The target is the hydroxyphenylacetyl-CoA thioesterase PaaI.

Target sequence: MAETAIPGVAHHILENDYASEWMGIEVLTLSDGHATIRMTLRQEMLNGFGMAHGGMIFAFADSAFALACNPASPADPDSITVAAGVDINFLKPAYQGQVITAVADRRSSAGRSGLYDIQIFAADPGAQLPGELIAEFRGRSRTISKK

Starting minibinder, the first reference: SDDEEIRREVMEMNMPDLQEIAREIREGFEELERHRGDPEARRKDLEWIRALLKELRDIADDMERRYGDSPEAREFLRRIRAALRELEARFRRQ

Predicted structure:
């Protein structure tokens, strides 16, 4: 029984993910090493100048990263993959009402480590998605075995 | 960024991975000793240690294939393989 309020592809890591639910994240595609997600920027996510807080863009990208790292049907169900380090470059501001899209892709993996790129785009309401690149996120992952 | 940057970054991430696995194996031997007199717990400890030894060997082999032309990787791998030999010998004495 699915217990997440997050629309799109069901995934166990989204269960009780109240942050993603609050953000209004929709999962568009999901596969091993890939995730595409979308949300609409709301007033609560903006600073006093009407621009998205960088922390909100970061949290959105982090959700895509986690989904790309942890496929719904993992090869080893006794392990999980977590963030070991991340960085983000903000390229353009984003504004209330824009639809933002994060596209996460695994670039390489070896051993317990993986390297992912997440591109974040923004488009005005009604415009062709995903719009212009507004940020780039690099994630380094580590796979941890459950005892 | 280009493929060479990605390749080097993953190499640098793998080095701590191998050191951590070696530490986990040593911790496994400590658990094995704590379980003297408990054959079932010791069997599980040995299964865990065997899995970690295989993982350490497999990753070291992969790193050599990917990065064998790097003097930094070769020097690191020399130290890891010496540790692996010691840990495998310890495992065989169990």
């Amino acid at each position: 029984m699915a217990e997440t309020a997050i629309p799109g592809v069901a995934h166990h890591i989204l269960e009780n993910d109240y942050a993603s639910e609050w953000m209004g994240i929709e999962v568009l595609t999901l596969s091993d090493g890939h995730a595409t997600i979308r949300m609409t920027l709301r007033q609560e996510m903006l600073n006093g100048f009407g621009m998205a807080h960088g922390g909100m863009i970061f949290a959105f990208a982090d959700s895509a990263f986690a989904l790309a790292c942890n496929p719904a049907s993992p090869a080893d169900p006794d392990s999980i993959t977590v963030a070991a380090g991340v960085d983000i470059n903000f390229l353009k501001p984003a504004y209330q009402g824009q639809v933002i899209t994060a596209v996460a892709d695994r670039r390489s993996s070896a051993g317990r480590s993986g390297l992912y790129d997440i591109q974040i785009f923004a488009a005005d309401p009604g415009a062709q998605l995903p719009g212009e690149l507004i940020a780039e996120f690099r994630g380094r992952s580590r796979t941890i075995s459950k005892k | 960024s280009d493929d060479e940057e990605i390749r080097r970054e993953v190499m640098e991430m793998n080095m701590p991975d191998l050191q951590e696995i070696a530490r986990e194996i040593r911790e496994g031997f400590e658990e094995l000793e704590r379980h003297r007199g408990d054959p079932e717990a010791r069997r599980k400890d040995l299964e865990w240690i065997r899995a970690l030894l295989k993982e350490l060997r497999d990753i070291a082999d992969d790193m050599e294939r990917r990065y064998g032309d790097s003097p930094e990787a070769r020097e690191f791998l020399r130290r890891i393989r010496a540790a692996l030999r010691e840990l495998e010998a310890r495992f065989r004495r169990q």

Every structure and outcome here is a computer prediction, and nothing has been measured in a laboratory.

## Mutant 1

Q: Binder Pro16, in helix 1, has no lasting contact with the target. After changing proline 16 to glutamate, is the binder predicted to bind more or less avidly?

A: More avidly, it seems, and this mutant becomes the reference. Glu16 also lacks a steady partner, but binder Asp2 gains salt bridges to target Arg107 and Arg138. Any benefit is probably indirect, perhaps through how the helix sits.

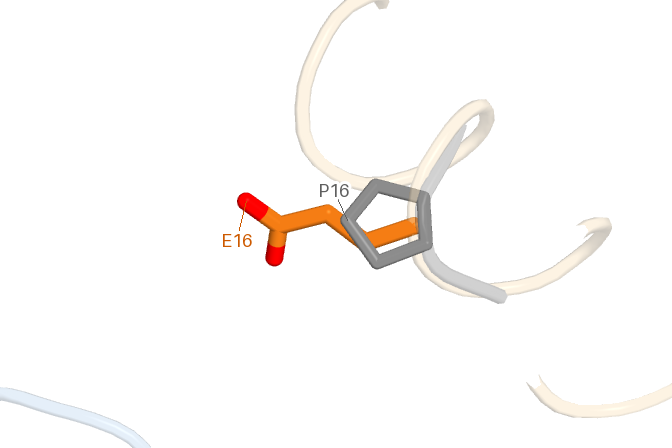
Proline 16 to glutamate, with the old side chain gray and the new one orange; target residues, blue in close-ups, are too distant to appear here. Dashes in these pictures mark polar contacts in a single prediction; the text counts only contacts that most of the models share.

## Mutant 2

Q: Binder Ile21, in helix 1, rests against target Arg112. True or false: changing isoleucine 21 to histidine alters predicted binding very little.

A: False; predicted binding deteriorates sharply, and the reference stays. The binder can no longer be placed reliably on the target. A polar ring may be a poor substitute for a hydrocarbon side chain lying along the arginine's stem.

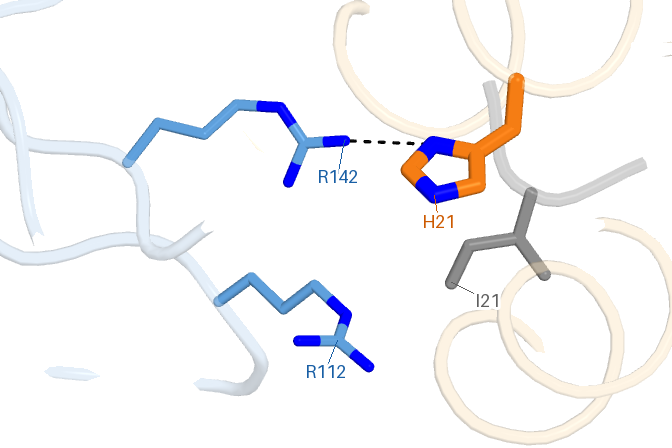
Isoleucine 21 to histidine, with target Arg112 and Arg142.

## Mutant 3

Q: Binder Glu20, in helix 1, only grazes target Arg112. Explain whether changing glutamate 20 to aspartate gains or loses affinity compared with the reference.

A: Neither; predicted affinity is about the same, and the change is not kept. Asp20 brushes target Arg112 and Arg142. With the charge preserved and the contact marginal, length probably matters little.

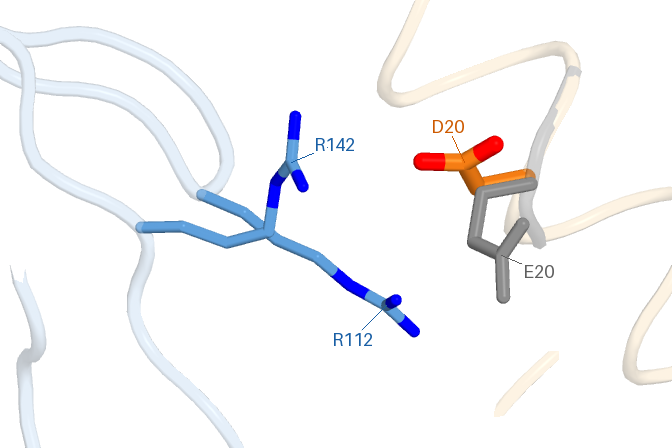
Glutamate 20 to aspartate, with target Arg112 and Arg142.

## Mutant 4

Q: Binder Asp17, in helix 1, lies against target Arg112 and hydrogen-bonds to the backbone of Arg112 and Ser113 and to the Ser113 side chain. Binder Leu56, in helix 2, has no steady target contact. After changing aspartate 17 to asparagine and leucine 56 to methionine, does the binder bind more or less avidly?

A: Far less avidly, the prediction suggests, so both changes are dropped. No dependable bound arrangement emerges. Losing the charged hydrogen-bond acceptor at position 17 is a plausible cause, though the methionine may contribute.

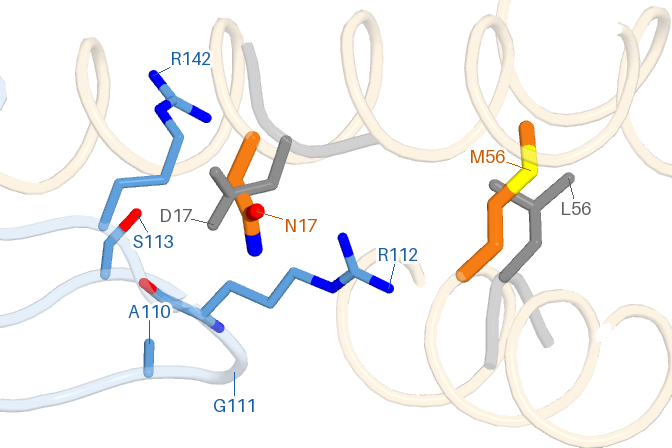
Aspartate 17 to asparagine and leucine 56 to methionine, with target Ala110 through Ser113 and Arg142.

## Mutant 5

Q: Binder Glu9, in helix 1, touches target Leu115 and Arg140 and forms a salt bridge with the latter, while binder Asp17 holds target Arg112 and Ser113. True or false: changing glutamate 9 to arginine and aspartate 17 to serine alters binding very little.

A: False; modelled binding deteriorates greatly, and neither change is kept. The binder's position becomes uncertain. Arginine may be repelled by the target's arginines, and serine may be too short to replace aspartate, but the effects cannot be separated.

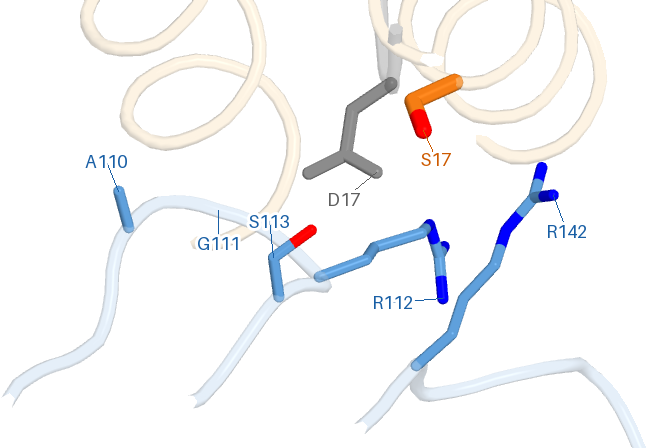
Aspartate 17 to serine, with target Ala110 through Ser113 and Arg142.

## Mutant 6

Q: Binder Glu9 still lies against target Leu115 and pairs with Arg140. Explain whether changing glutamate 9 to isoleucine gains or loses affinity.

A: Neither; computed affinity is essentially conserved, and the reference stands. Ile9 keeps the Leu115 contact but gives up Arg140. A better nonpolar match to the leucine may offset the lost salt bridge.

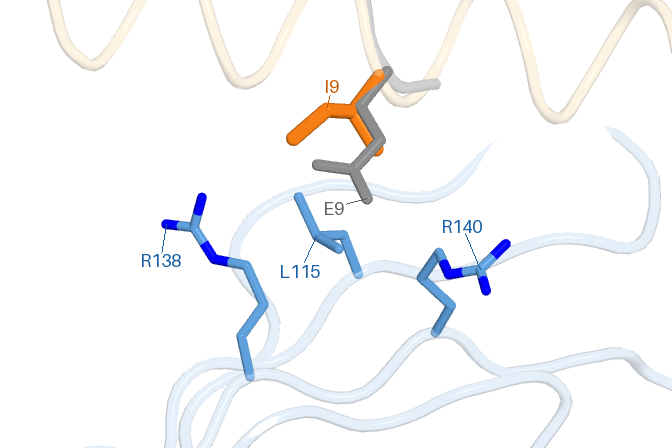
Glutamate 9 to isoleucine, with target Leu115, Arg138 and Arg140.

## Mutant 7

Q: Binder Leu52, in helix 2, just reaches target Arg112. After changing leucine 52 to tyrosine, is the binder expected to bind more or less avidly?

A: Less avidly, it seems, so leucine stays. Tyr52 only skims target Arg112 and Ser145, and binder Asp2 loses its salt bridge to target Arg138. The ring may shift the binder without adding a useful contact.

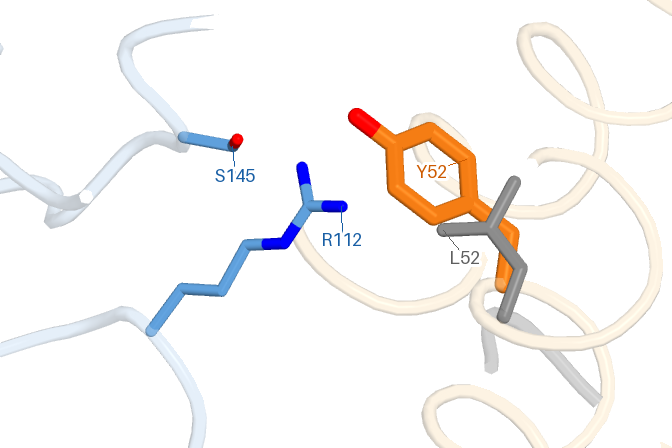
Leucine 52 to tyrosine, with target Arg112 and Ser145.

## Mutant 8

Q: In helix 1, binder Ile6 sits against target Arg107 and Leu115, and binder Asn14 touches target Ala110 and hydrogen-bonds to its backbone. True or false: changing isoleucine 6 to valine and asparagine 14 to methionine alters binding very little.

A: False; predicted binding improves, and both changes enter the reference. Val6 keeps the same partners, Met14 lies against Ala110 without the hydrogen bond, and binder Arg66 gains a hydrogen bond to the backbone of target Ser109. The pair may seat the binder better along this strand, but neither change can be credited alone.

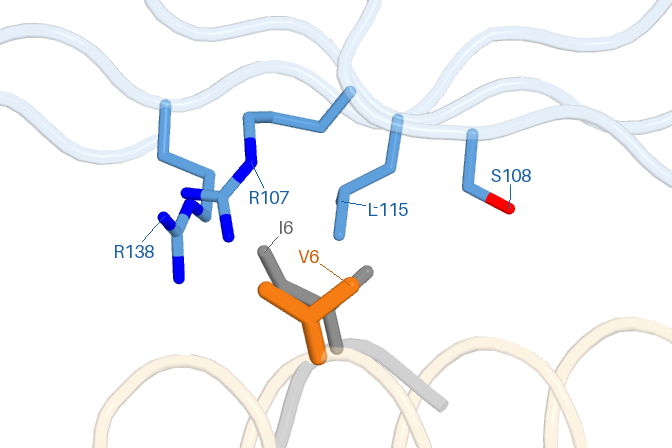
Isoleucine 6 to valine, with target Arg107, Ser108, Leu115 and Arg138.

## Mutant 9

Q: In the new reference, binder Glu20 still makes only glancing contact with target Arg112. Explain whether changing glutamate 20 to aspartate gains or loses affinity here.

A: Neither; modelled affinity holds about level, and glutamate stays. Asp20 now forms a salt bridge with target Arg142, which suggests that an extra charge pair at this spot adds little.

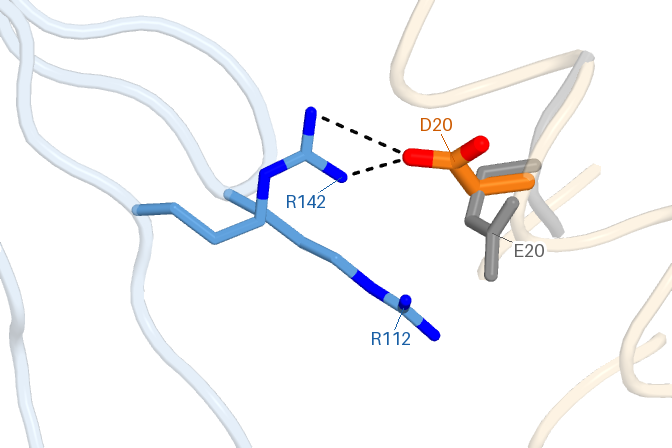
Glutamate 20 to aspartate, with target Arg112 and Arg142.

## Mutant 10

Q: Binder Asp3, early in helix 1, forms a salt bridge with target Arg107, and binder Leu52 grazes target Arg112. After changing aspartate 3 to threonine and leucine 52 to alanine, does the binder bind more or less avidly?

A: Less avidly, by prediction, and the pair is discarded. Neither new residue keeps a steady target contact, although binder Glu9 gains a salt bridge to target Arg138. The cost could come from the lost Arg107 pairing, from losing leucine's bulk in helix 2, or from both.

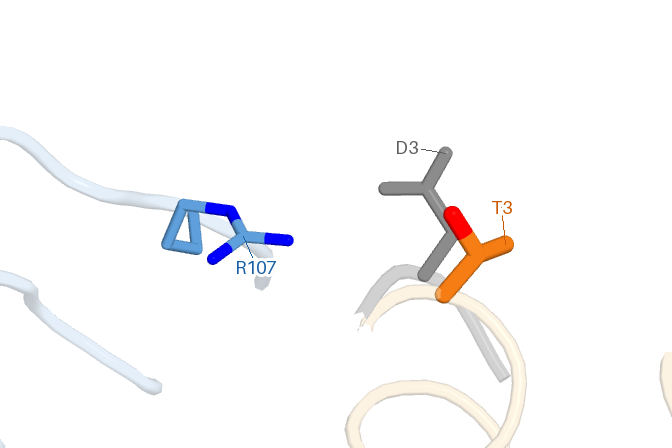
Aspartate 3 to threonine, with target Arg107.

## Mutant 11

Q: Binder Asp17 hydrogen-bonds to target Arg112 and Ser113, where a loop runs into a strand. True or false: changing aspartate 17 to glutamate alters binding very little.

A: False; computed binding deteriorates severely, and aspartate stays. Glu17 touches target Gly111 and Arg112 and still bonds to the Arg112 backbone and Ser113 side chain, but loses the Ser113 backbone. Since the charge is unchanged, the site probably requires aspartate's shorter reach.

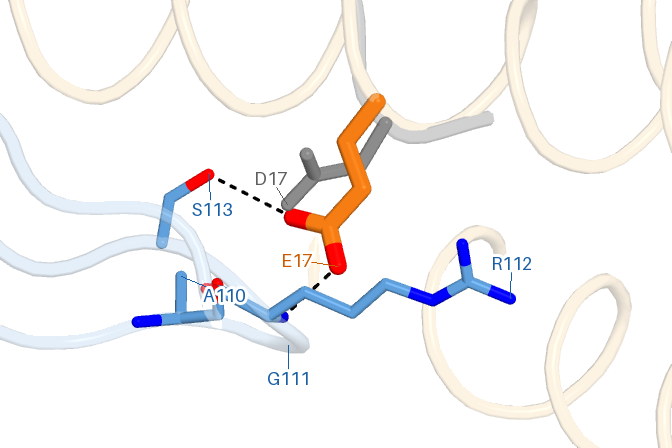
Aspartate 17 to glutamate, with target Ala110, Gly111, Arg112 and Ser113.

## Mutant 12

Q: Binder Arg66, in helix 2, hydrogen-bonds to the backbone of target Ser109. Explain whether changing arginine 66 to threonine gains or loses affinity.

A: It loses predicted affinity and is set aside. Thr66 has no lasting target contact, probably because it is too short to reach the strand.

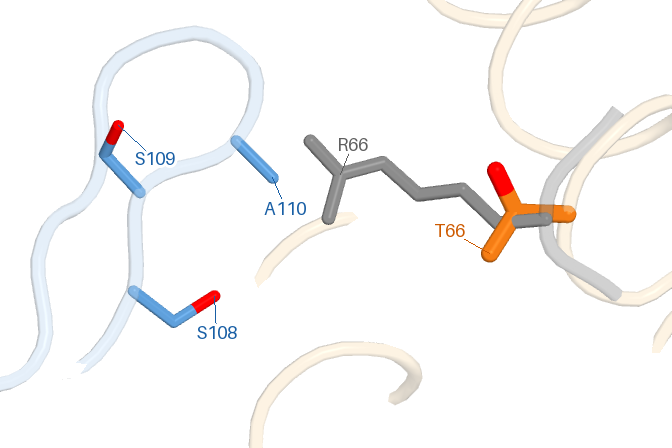
Arginine 66 to threonine, with target Ser108, Ser109 and Ala110.

## Mutant 13

Q: Binder Glu16 has no steady partner on the target. After changing glutamate 16 to proline, restoring the starting residue, does the binder bind more or less avidly?

A: Apparently neither; predicted binding looks unchanged, and Glu16 stays. Pro16 also lacks a partner, while binder Met13 gains contact with target Leu115. The advantage of glutamate in mutant 1 seems to depend on the surrounding sequence, and the contacts do not explain why.

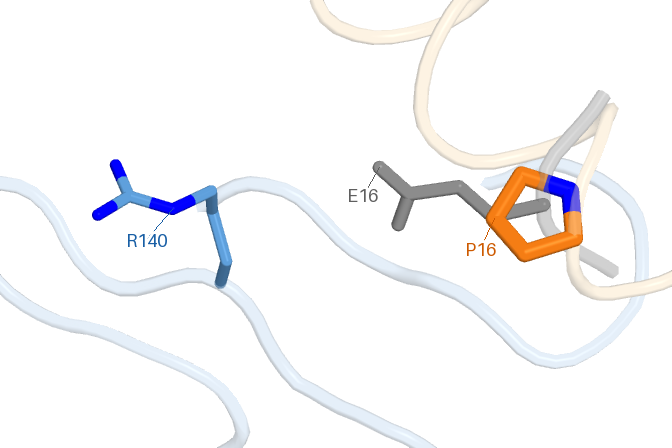
Glutamate 16 to proline, with target Arg140.

## Mutant 14

Q: In this reference, binder Glu9 touches only target Leu115, and binder Arg66 bonds to the backbone of target Ser109. True or false: changing glutamate 9 to arginine and arginine 66 to histidine alters binding very little.

A: False; modelled binding deteriorates steeply, and the reference stands. Arg9 still touches Leu115 but lies near the positive charge of target Arg138, and His66 loses hold of the target. Binder Glu16 gains a salt bridge to target Arg140, and binder Glu55 settles against target Arg112. Repulsion, the missing backbone bond or both probably outweigh those additions.

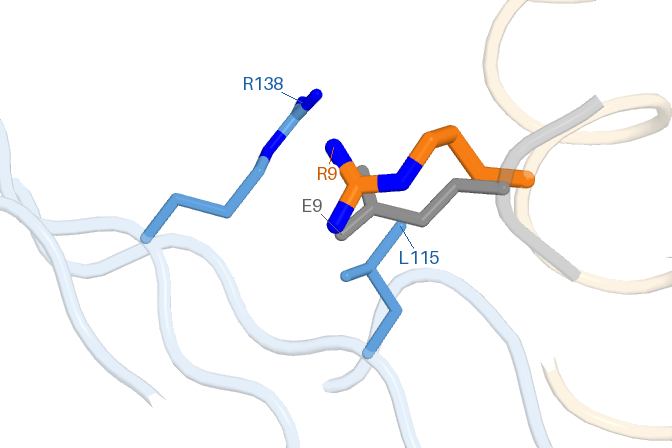
Glutamate 9 to arginine, with target Leu115 and Arg138.

## Mutant 15

Q: Binder Val6 nestles against target Arg107 and Leu115. Explain whether changing valine 6 to proline gains or loses affinity.

A: It loses computed affinity, so valine stays. Pro6 makes no steady target contact, and the salt bridges from binder Asp2 and Asp3 disappear, although binder Glu9 gains one to target Arg138. Proline probably distorts the start of helix 1 and draws it away from the target.

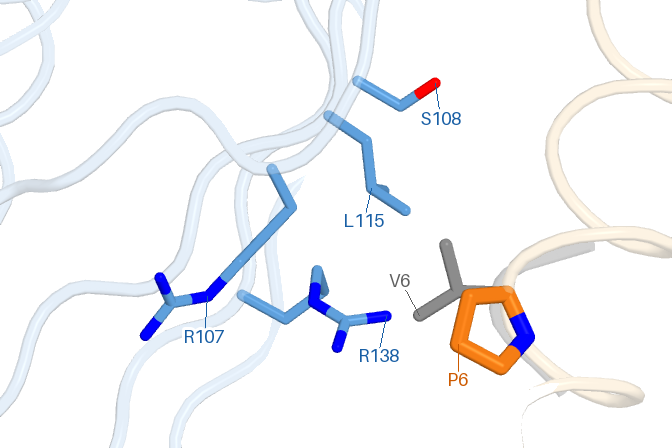
Valine 6 to proline, with target Arg107, Ser108, Leu115 and Arg138.

## Mutant 16

Q: Binder Glu9 rests on target Leu115 and has no salt bridge in this reference. After changing glutamate 9 to isoleucine, is the binder predicted to bind more or less avidly?

A: More avidly, it seems, and this mutant becomes the reference. Ile9 lies against both Leu115 and Arg140 of the target. The same change is neutral in mutant 6, where it costs a salt bridge. Here there is none to lose, so the nonpolar contact is plausibly a net gain.

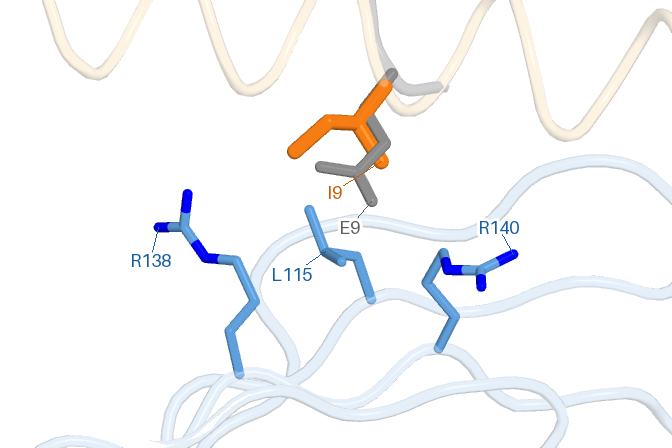
Glutamate 9 to isoleucine, with target Leu115, Arg138 and Arg140.

## Mutant 17

Q: Binder Asp3 pairs with target Arg107, and binder Glu20 brushes target Arg112. True or false: changing aspartate 3 to glutamate and glutamate 20 to aspartate alters predicted binding very little.

A: True, and neither change is carried forward. Glu3 keeps the salt bridge to Arg107, and Asp20 forms one with target Arg142. Both positions appear to accept either acid.

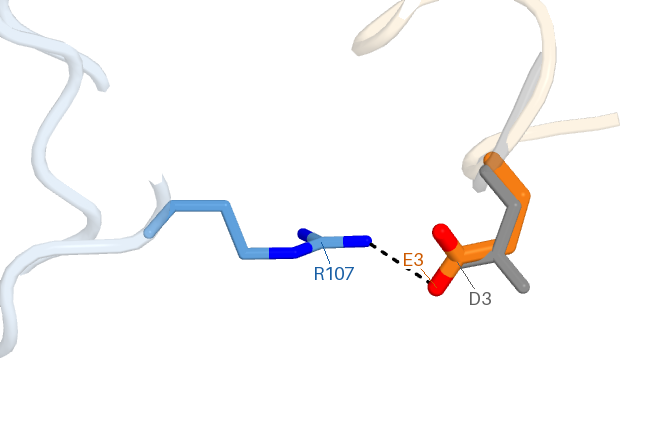
Aspartate 3 to glutamate, with target Arg107.

## Mutant 18

Q: Binder Ala82, in helix 3, has no lasting target contact. Explain whether changing alanine 82 to lysine gains or loses affinity.

A: Neither; expected affinity is roughly conserved, and alanine stays. Lys82 also finds no partner, and its charge is probably too far from the target's arginines to matter.

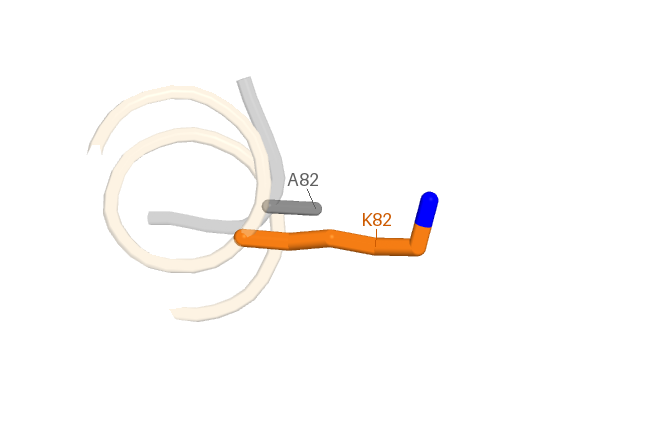
Alanine 82 to lysine, with no target residue near enough to show.

## What the predictions favor

The best design is mutant 16, predicted to bind far better than the start, with a confidently modelled interface. It carries isoleucine 6 to valine, glutamate 9 to isoleucine, asparagine 14 to methionine and proline 16 to glutamate.

Its sequence: SDDEEVRRIVMEMMMEDLQEIAREIREGFEELERHRGDPEARRKDLEWIRALLKELRDIADDMERRYGDSPEAREFLRRIRAALRELEARFRRQ

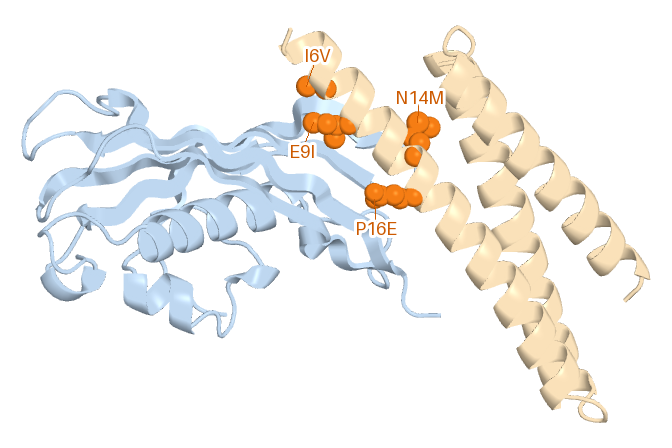
The final complex, with the target pale blue, the binder pale orange and the side chains that differ from the start as orange spheres.

The predictions favor a helix laid across the target's arginine-rich strands and anchored by binder Asp17 at target Arg112 and Ser113. Every mutant replacing this aspartate fares far worse, even with glutamate as the only change.

They also favor nonpolar side chains along that helix: binder Val6 and Ile9 around target Leu115, binder Ile21 against target Arg112, and binder Met14, tested only alongside Val6, against target Ala110. From helix 2, binder Arg66 supplies a long hydrogen-bond donor to the backbone of target Ser109. Binder Met13, Trp48 and Ile59 add further contact but are untested.

Acids meet the surrounding arginines, with binder Asp2 and Asp3 at target Arg107, binder Glu16 at target Arg140, and binder Glu24 and Glu55 at target Arg112. Either acid serves at binder positions 3 and 20, and an added salt bridge need not raise predicted affinity. The predictions argue against proline at binder position 6, histidine at 21, tyrosine at 52 and threonine at 66, and probably against a positive charge at 9, facing the target's own arginines.